Sequence changes in a minibinder for a DUF4160 protein

The target is a DUF4160 domain-containing protein from Phascolarctobacterium.

Target sequence: MKLPKYFLDKIAGYYLYYTKHCVIECMHAHASDRKLTEGGSAKFFVLEDGSTIIQNRGVLNDREILKIQKFIKLHYLEMYEKWAKDSEKGFYGENK

Starting binder: SVVDVMEAKLDKKAKTNPLLKEIVGEFKAIRALYEAGVKDPAALEKIIAELEKVKEKGKQLPPDLSNAAHDQAVIMKNVYERKFAQQ

In silico complex, binder last:
Amino acid sequence: MKLPKYFLDKIAGYYLYYTKHCVIECMHAHASDRKLTEGGSAKFFVLEDGSTIIQNRGVLNDREILKIQKFIKLHYLEMYEKWAKDSEKGFYGENK
Amino acid sequence: SVVDVMEAKLDKKAKTNPLLKEIVGEFKAIRALYEAGVKDPAALEKIIAELEKVKEKGKQLPPDLSNAAHDQAVIMKNVYERKFAQQ
């Protein structure tokens, strides 16, 4: 099954994606290389300023996590465009 | 653009909510104002102030519509601040 990826290329060795069954949550990104289990994959909630909260780091090391968070900080508006096509939920935040 | 995509989604939701229809009209007017040209910081701040007013008005909407209007205002602000900084 094809997963909705935010970008074609990997970031820090991982695809950033979401699944359609998870779109009832606020905006998030999973990071996986397609070989990781759900528990081994990372998950980030995306805030309205592009910062992230790590829900699960999986097996990713600190360097990989930081690189992904910096990438999301730069690109979250473009990611939101894709996210919004499949979800009625928006940025993660206390107004939710 | 993300602004256009989100505006279209909000516009569809506005068909059955008069306040949201008014709010979408205000977002469209603000977008048109920015697209006509913003050359100095005072003009940008004025646009951001108008976005904040529309965001505040959106708090009167039911929660899911209020959240959608909030995110529209945030998206527009962040996009316009980024574009202004790059020119």

All structures and binding effects here are computed estimates, and only experiments could confirm them.

The first trial, V79S, made the binder far less likely to bind, by the model. Val79, on the binder's fourth helix, had only grazed the target's Leu77, and the serine variant had no reliable docked arrangement. Serine is smaller and more polar, but so light a contact did not explain so large a drop. The starting design remained the parent sequence.

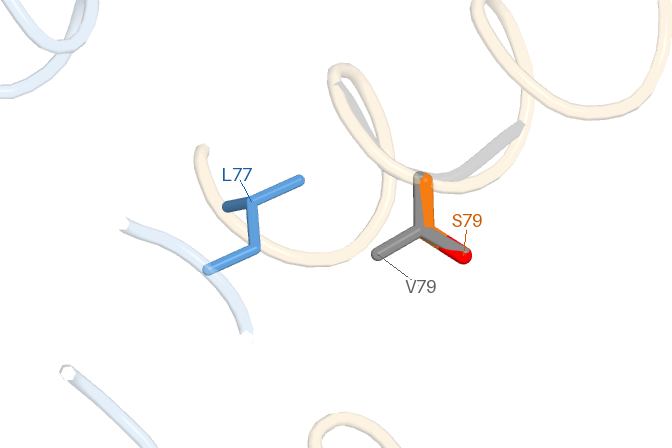
V79S is overlaid on the parent pose near target Leu77, with the old side chain gray, the new one orange and the target blue. Here and below, any dashes link polar atoms that lie close in one sampled model; the text counts only contacts that most of the models share.

With R82D, predicted binding became much less likely. Arg82, further along the same helix, had hydrogen bonded to the backbone of target Leu74 and packed against Leu77. The variant could not be placed with confidence. Aspartate is short and cannot donate a hydrogen bond to a backbone carbonyl, and its negative charge was probably unwelcome near the target's Glu78.

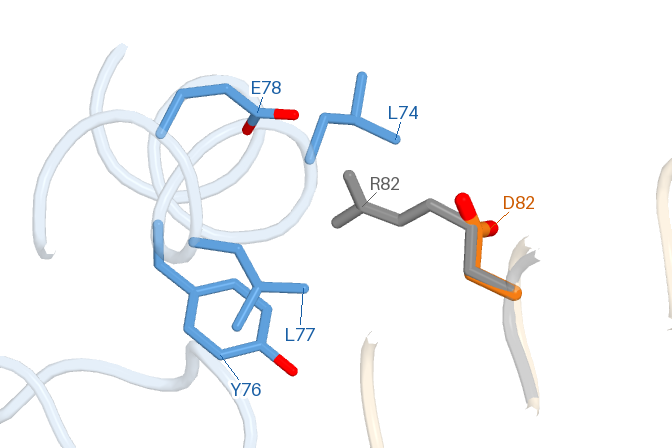
R82D is overlaid on the parent pose beside target Leu74, Tyr76, Leu77 and Glu78.

V79W also left the binder far less likely to bind in the model. A bulky ring replaced the valine that brushed target Leu77, and no dependable complex emerged. Since both a smaller and a larger residue had fared badly, the starting interface may simply have been easy to unsettle.

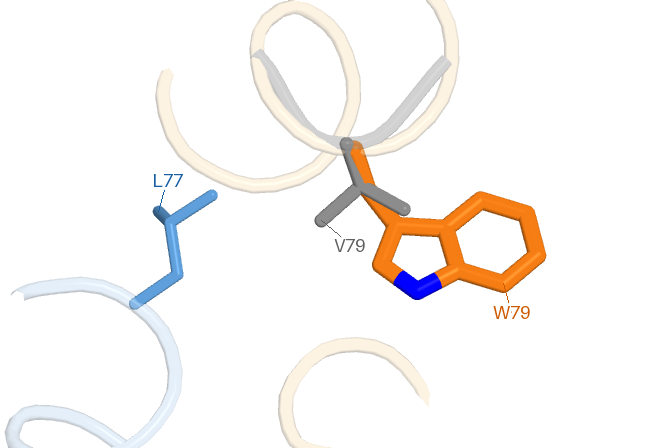
V79W is overlaid on the parent pose next to target Leu77.

The model rated V2M less likely to bind. Val2, at the start of the binder's first helix, had rested against target Tyr80 and Glu81, whereas the methionine variant's position was uncertain. Methionine is still hydrophobic, so its length and flexibility may have been the problem.

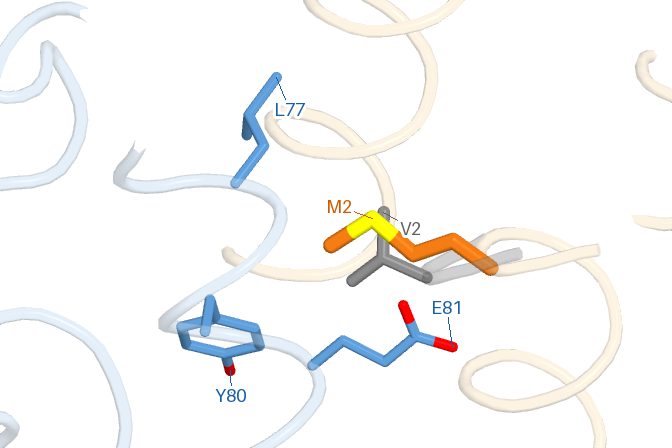
V2M is shown with target Leu77, Tyr80 and Glu81.

I75S sharply lowered the modelled likelihood of binding. Ile75, in the fourth helix, had packed against the target's Tyr80 and Phe91, and with serine there was no trustworthy pose. A small hydroxyl side chain would cover little of those aromatic rings, so the likely cost was lost hydrophobic packing.

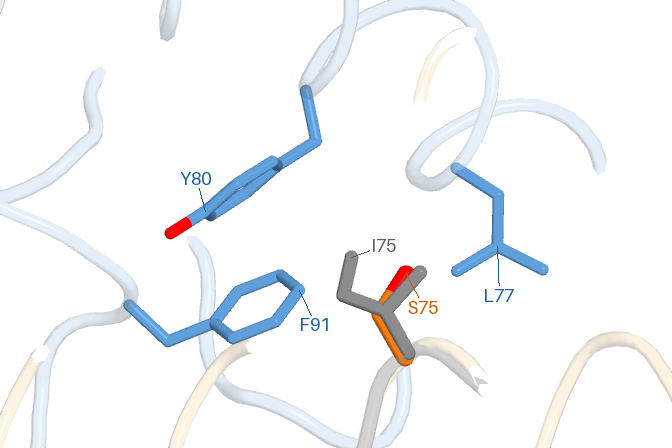
I75S is overlaid on the parent pose among target Leu77, Tyr80 and Phe91.

V2R came out less likely to bind, by the model. Arginine could in principle have paired with target Glu81, but valine's packing on that residue and Tyr80 gave way to an uncertain docking. Together with the methionine result, this suggested that the site preferred a compact side chain to a long one, charged or not.

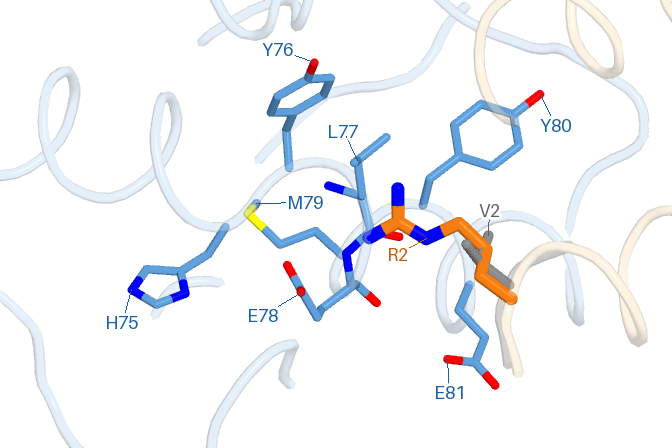
V2R is overlaid on the parent pose beside the target stretch from His75 to Glu81.

E81K made the binder more likely to bind, according to the model. The binder's own Glu81, on the fourth helix, had no persistent contact with the target, and neither did the lysine. The contacts therefore offered no explanation, although reversing the charge might have eased longer-range repulsion from acidic target residues. This variant became the parent sequence.

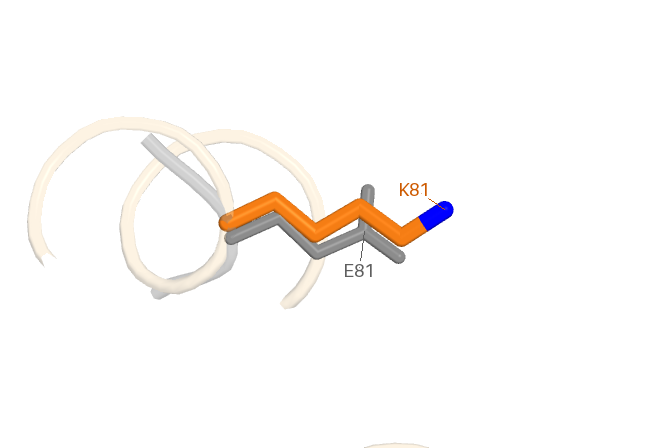
E81K is shown with no target residue close enough to draw.

On that background, I75L was predicted to be far less likely to bind. Isoleucine had packed against target Tyr80 and Phe91, while leucine kept only Tyr80. The binder's Asp71 also lost its hydrogen bonds to Tyr80 and the Phe91 backbone. Leucine is the same size but branches further from the backbone, which apparently disturbed the neighboring polar contacts in this sequence.

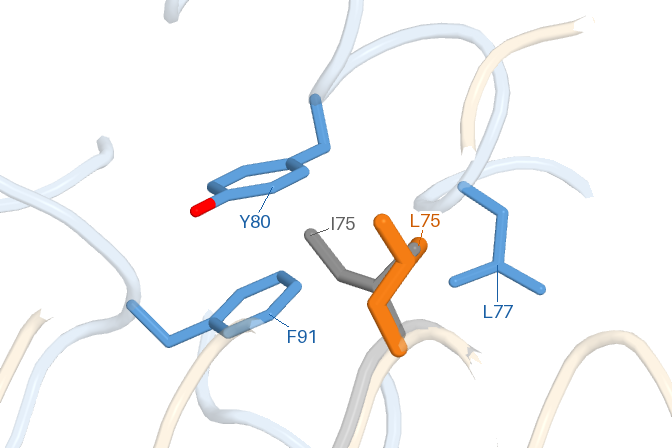
I75L is shown with target Leu77, Tyr80 and Phe91.

A68L left the binder far more likely to bind, by the model. Ala68, on the fourth helix, had made no steady target contact, and leucine only just reached the target's Glu88. Meanwhile, binder Asn78 stopped packing against target Leu77. These shifts hardly accounted for the gain. The larger hydrophobic side chain may have steadied the binder's helices or the edge of the interface. The parent sequence now carried E81K+A68L.

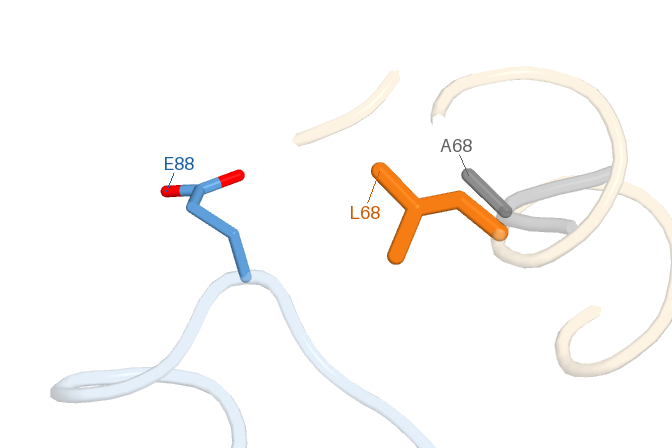
A68L is shown next to target Glu88.

Tried again on this parent, I75L was about as likely to bind in the model. Ile75 now lay against target Leu77 as well as Tyr80 and Phe91. Leucine gave up Leu77 but held both rings, while binder Asn78 and Arg82 picked up packing on Leu77 and Asp71 kept its bonds. Leucine thus seemed acceptable when the Phe91 contact and the nearby hydrogen bonds survived. Isoleucine stayed.

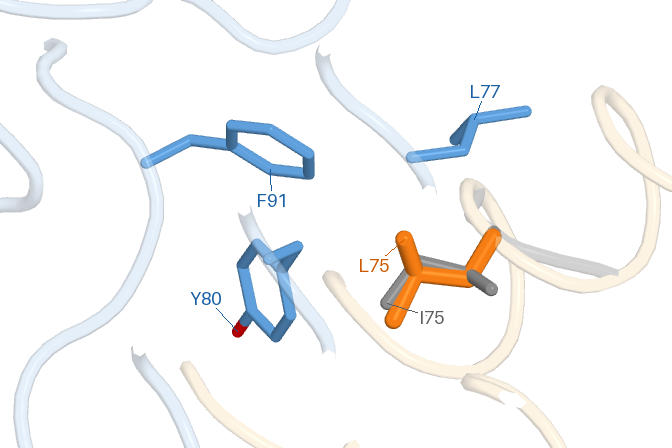
I75L is shown in the Leu68 background with target Leu77, Tyr80 and Phe91.

I48V made no real difference to the predicted chance of binding. Binder Ile48 sat in the third helix without a lasting target contact, and valine made none either. Trimming a carbon there appeared harmless, and the change was not kept.

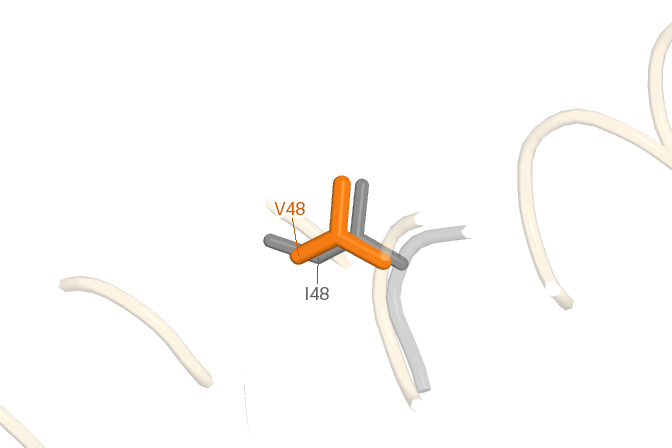
I48V is shown without target residues, as none lies near enough.

By the model, M6K was much less likely to bind. Met6, on the first helix, had packed against target Tyr80. Lysine did so too and even added a hydrogen bond to it, and binder Asn78 regained contact with target Leu77. However, binder Asp71 lost both its packing on target Phe91 and its bond to that residue's backbone. The new charge may have disrupted Asp71's arrangement, costing more than the added bond supplied.

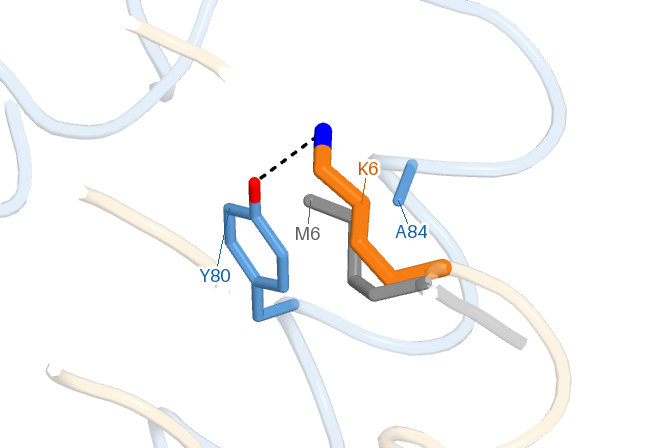
M6K is shown beside target Tyr80 and Ala84.

Repeating V79S on the current parent left the modelled likelihood of binding essentially unchanged. Serine skimmed target Leu77 just as valine had. The same change had been very damaging before E81K and A68L, which suggested that this parent was more tolerant and that valine's own contact mattered little. Val79 was retained.

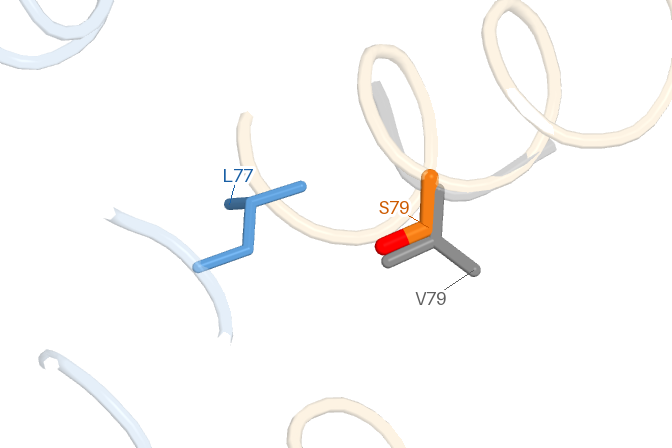
V79S is shown in the E81K+A68L background near target Leu77.

L33E was neither more nor less likely to bind, as far as the model could tell. Neither leucine nor glutamate at this second-helix position had steady contact with the target, which may be why even a new charge was tolerated. The parent sequence stayed as it was.

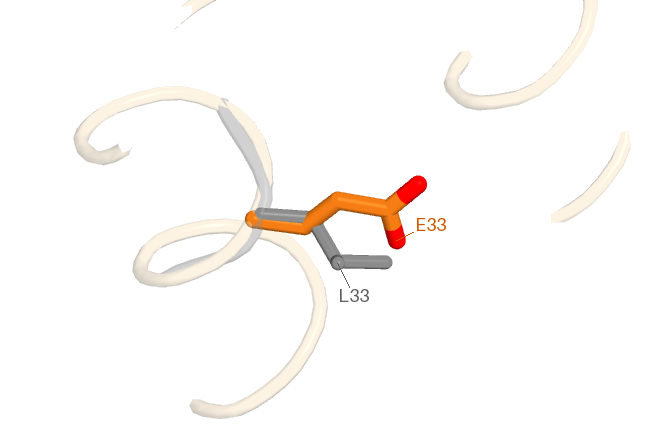
L33E is shown with no target residue in drawing range.

M6A reduced the predicted likelihood of binding. Where methionine had packed against target Tyr80, alanine scarcely reached it, and binder Asp71 lost its hydrogen bond and packing with that tyrosine. Both replacements for Met6 had thus disturbed Asp71, suggesting that a long, uncharged side chain helped hold this part of the interface together.

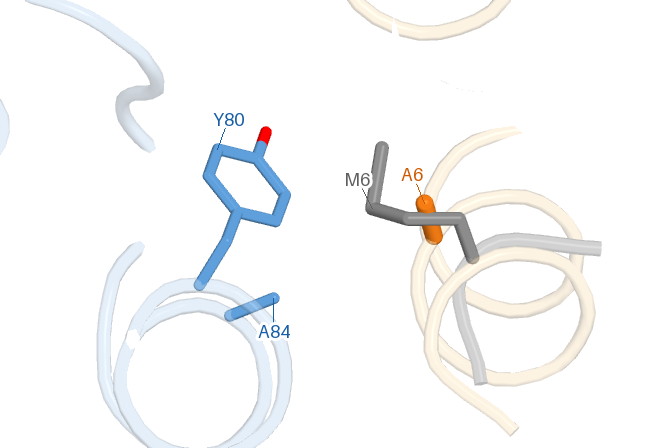
M6A is shown beside target Tyr80 and Ala84.

With H70N, the binder remained about equally likely to bind in the model. His70, on the fourth helix, had hydrogen bonded to target Glu48, and asparagine preserved that interaction, although binder Asn78 lost its bond to the Glu48 backbone. Either hydrogen bond donor seemed adequate at position 70, and histidine was kept.

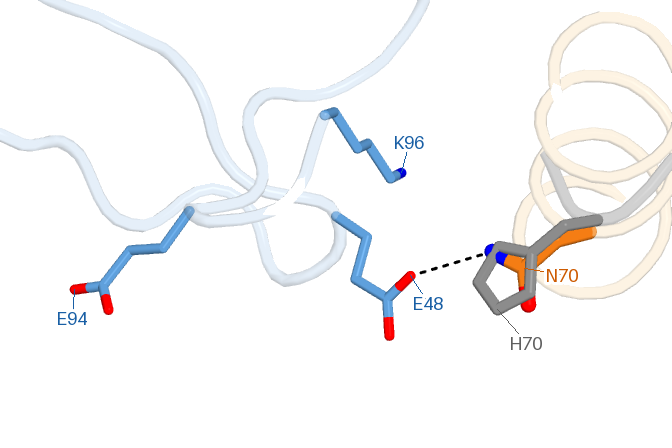
H70N is shown with target Glu48, Glu94 and Lys96.

The best design overall carried A68L+E81K. By the model, it was far more likely to bind than the starting design, and its interface was predicted with confidence.

Final binder: SVVDVMEAKLDKKAKTNPLLKEIVGEFKAIRALYEAGVKDPAALEKIIAELEKVKEKGKQLPPDLSNLAHDQAVIMKNVYKRKFAQQ

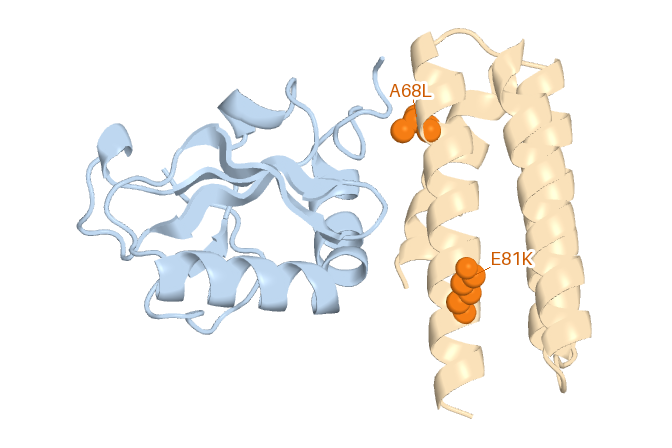
The final complex is shown with the target pale blue, the binder pale orange and the changed side chains as orange spheres.

For this target, the predictions favor hydrophobic cover over Leu77, Tyr80 and Phe91, supplied by the binder's first and fourth helices. That means a compact valine at position 2, methionine at 6 and isoleucine at 75, where leucine was tolerated only once Leu68 was present. Binder Asp71 appears central, since the variants that lost its hydrogen bond to target Tyr80 or the Phe91 backbone were less likely to bind, although it was never changed directly.

Around that patch, the predictions favor a donor at binder position 70 for target Glu48, and arginine at 82, which in the final model bonded to the Leu74 backbone and formed a salt bridge with Glu78. Other polar contacts went untested: binder Asn78 with target Tyr76 and the Glu48 backbone, Lys9 with the Ala84 and Ser87 backbones, and Lys13 with Glu88. Leucine at binder position 68 and lysine at 81 are favored despite making little or no contact. The changes to avoid, by the model, are long side chains at 2, lysine or alanine at 6, serine at 75 and aspartate at 82, along with tryptophan at 79, which was tried only in the starting design.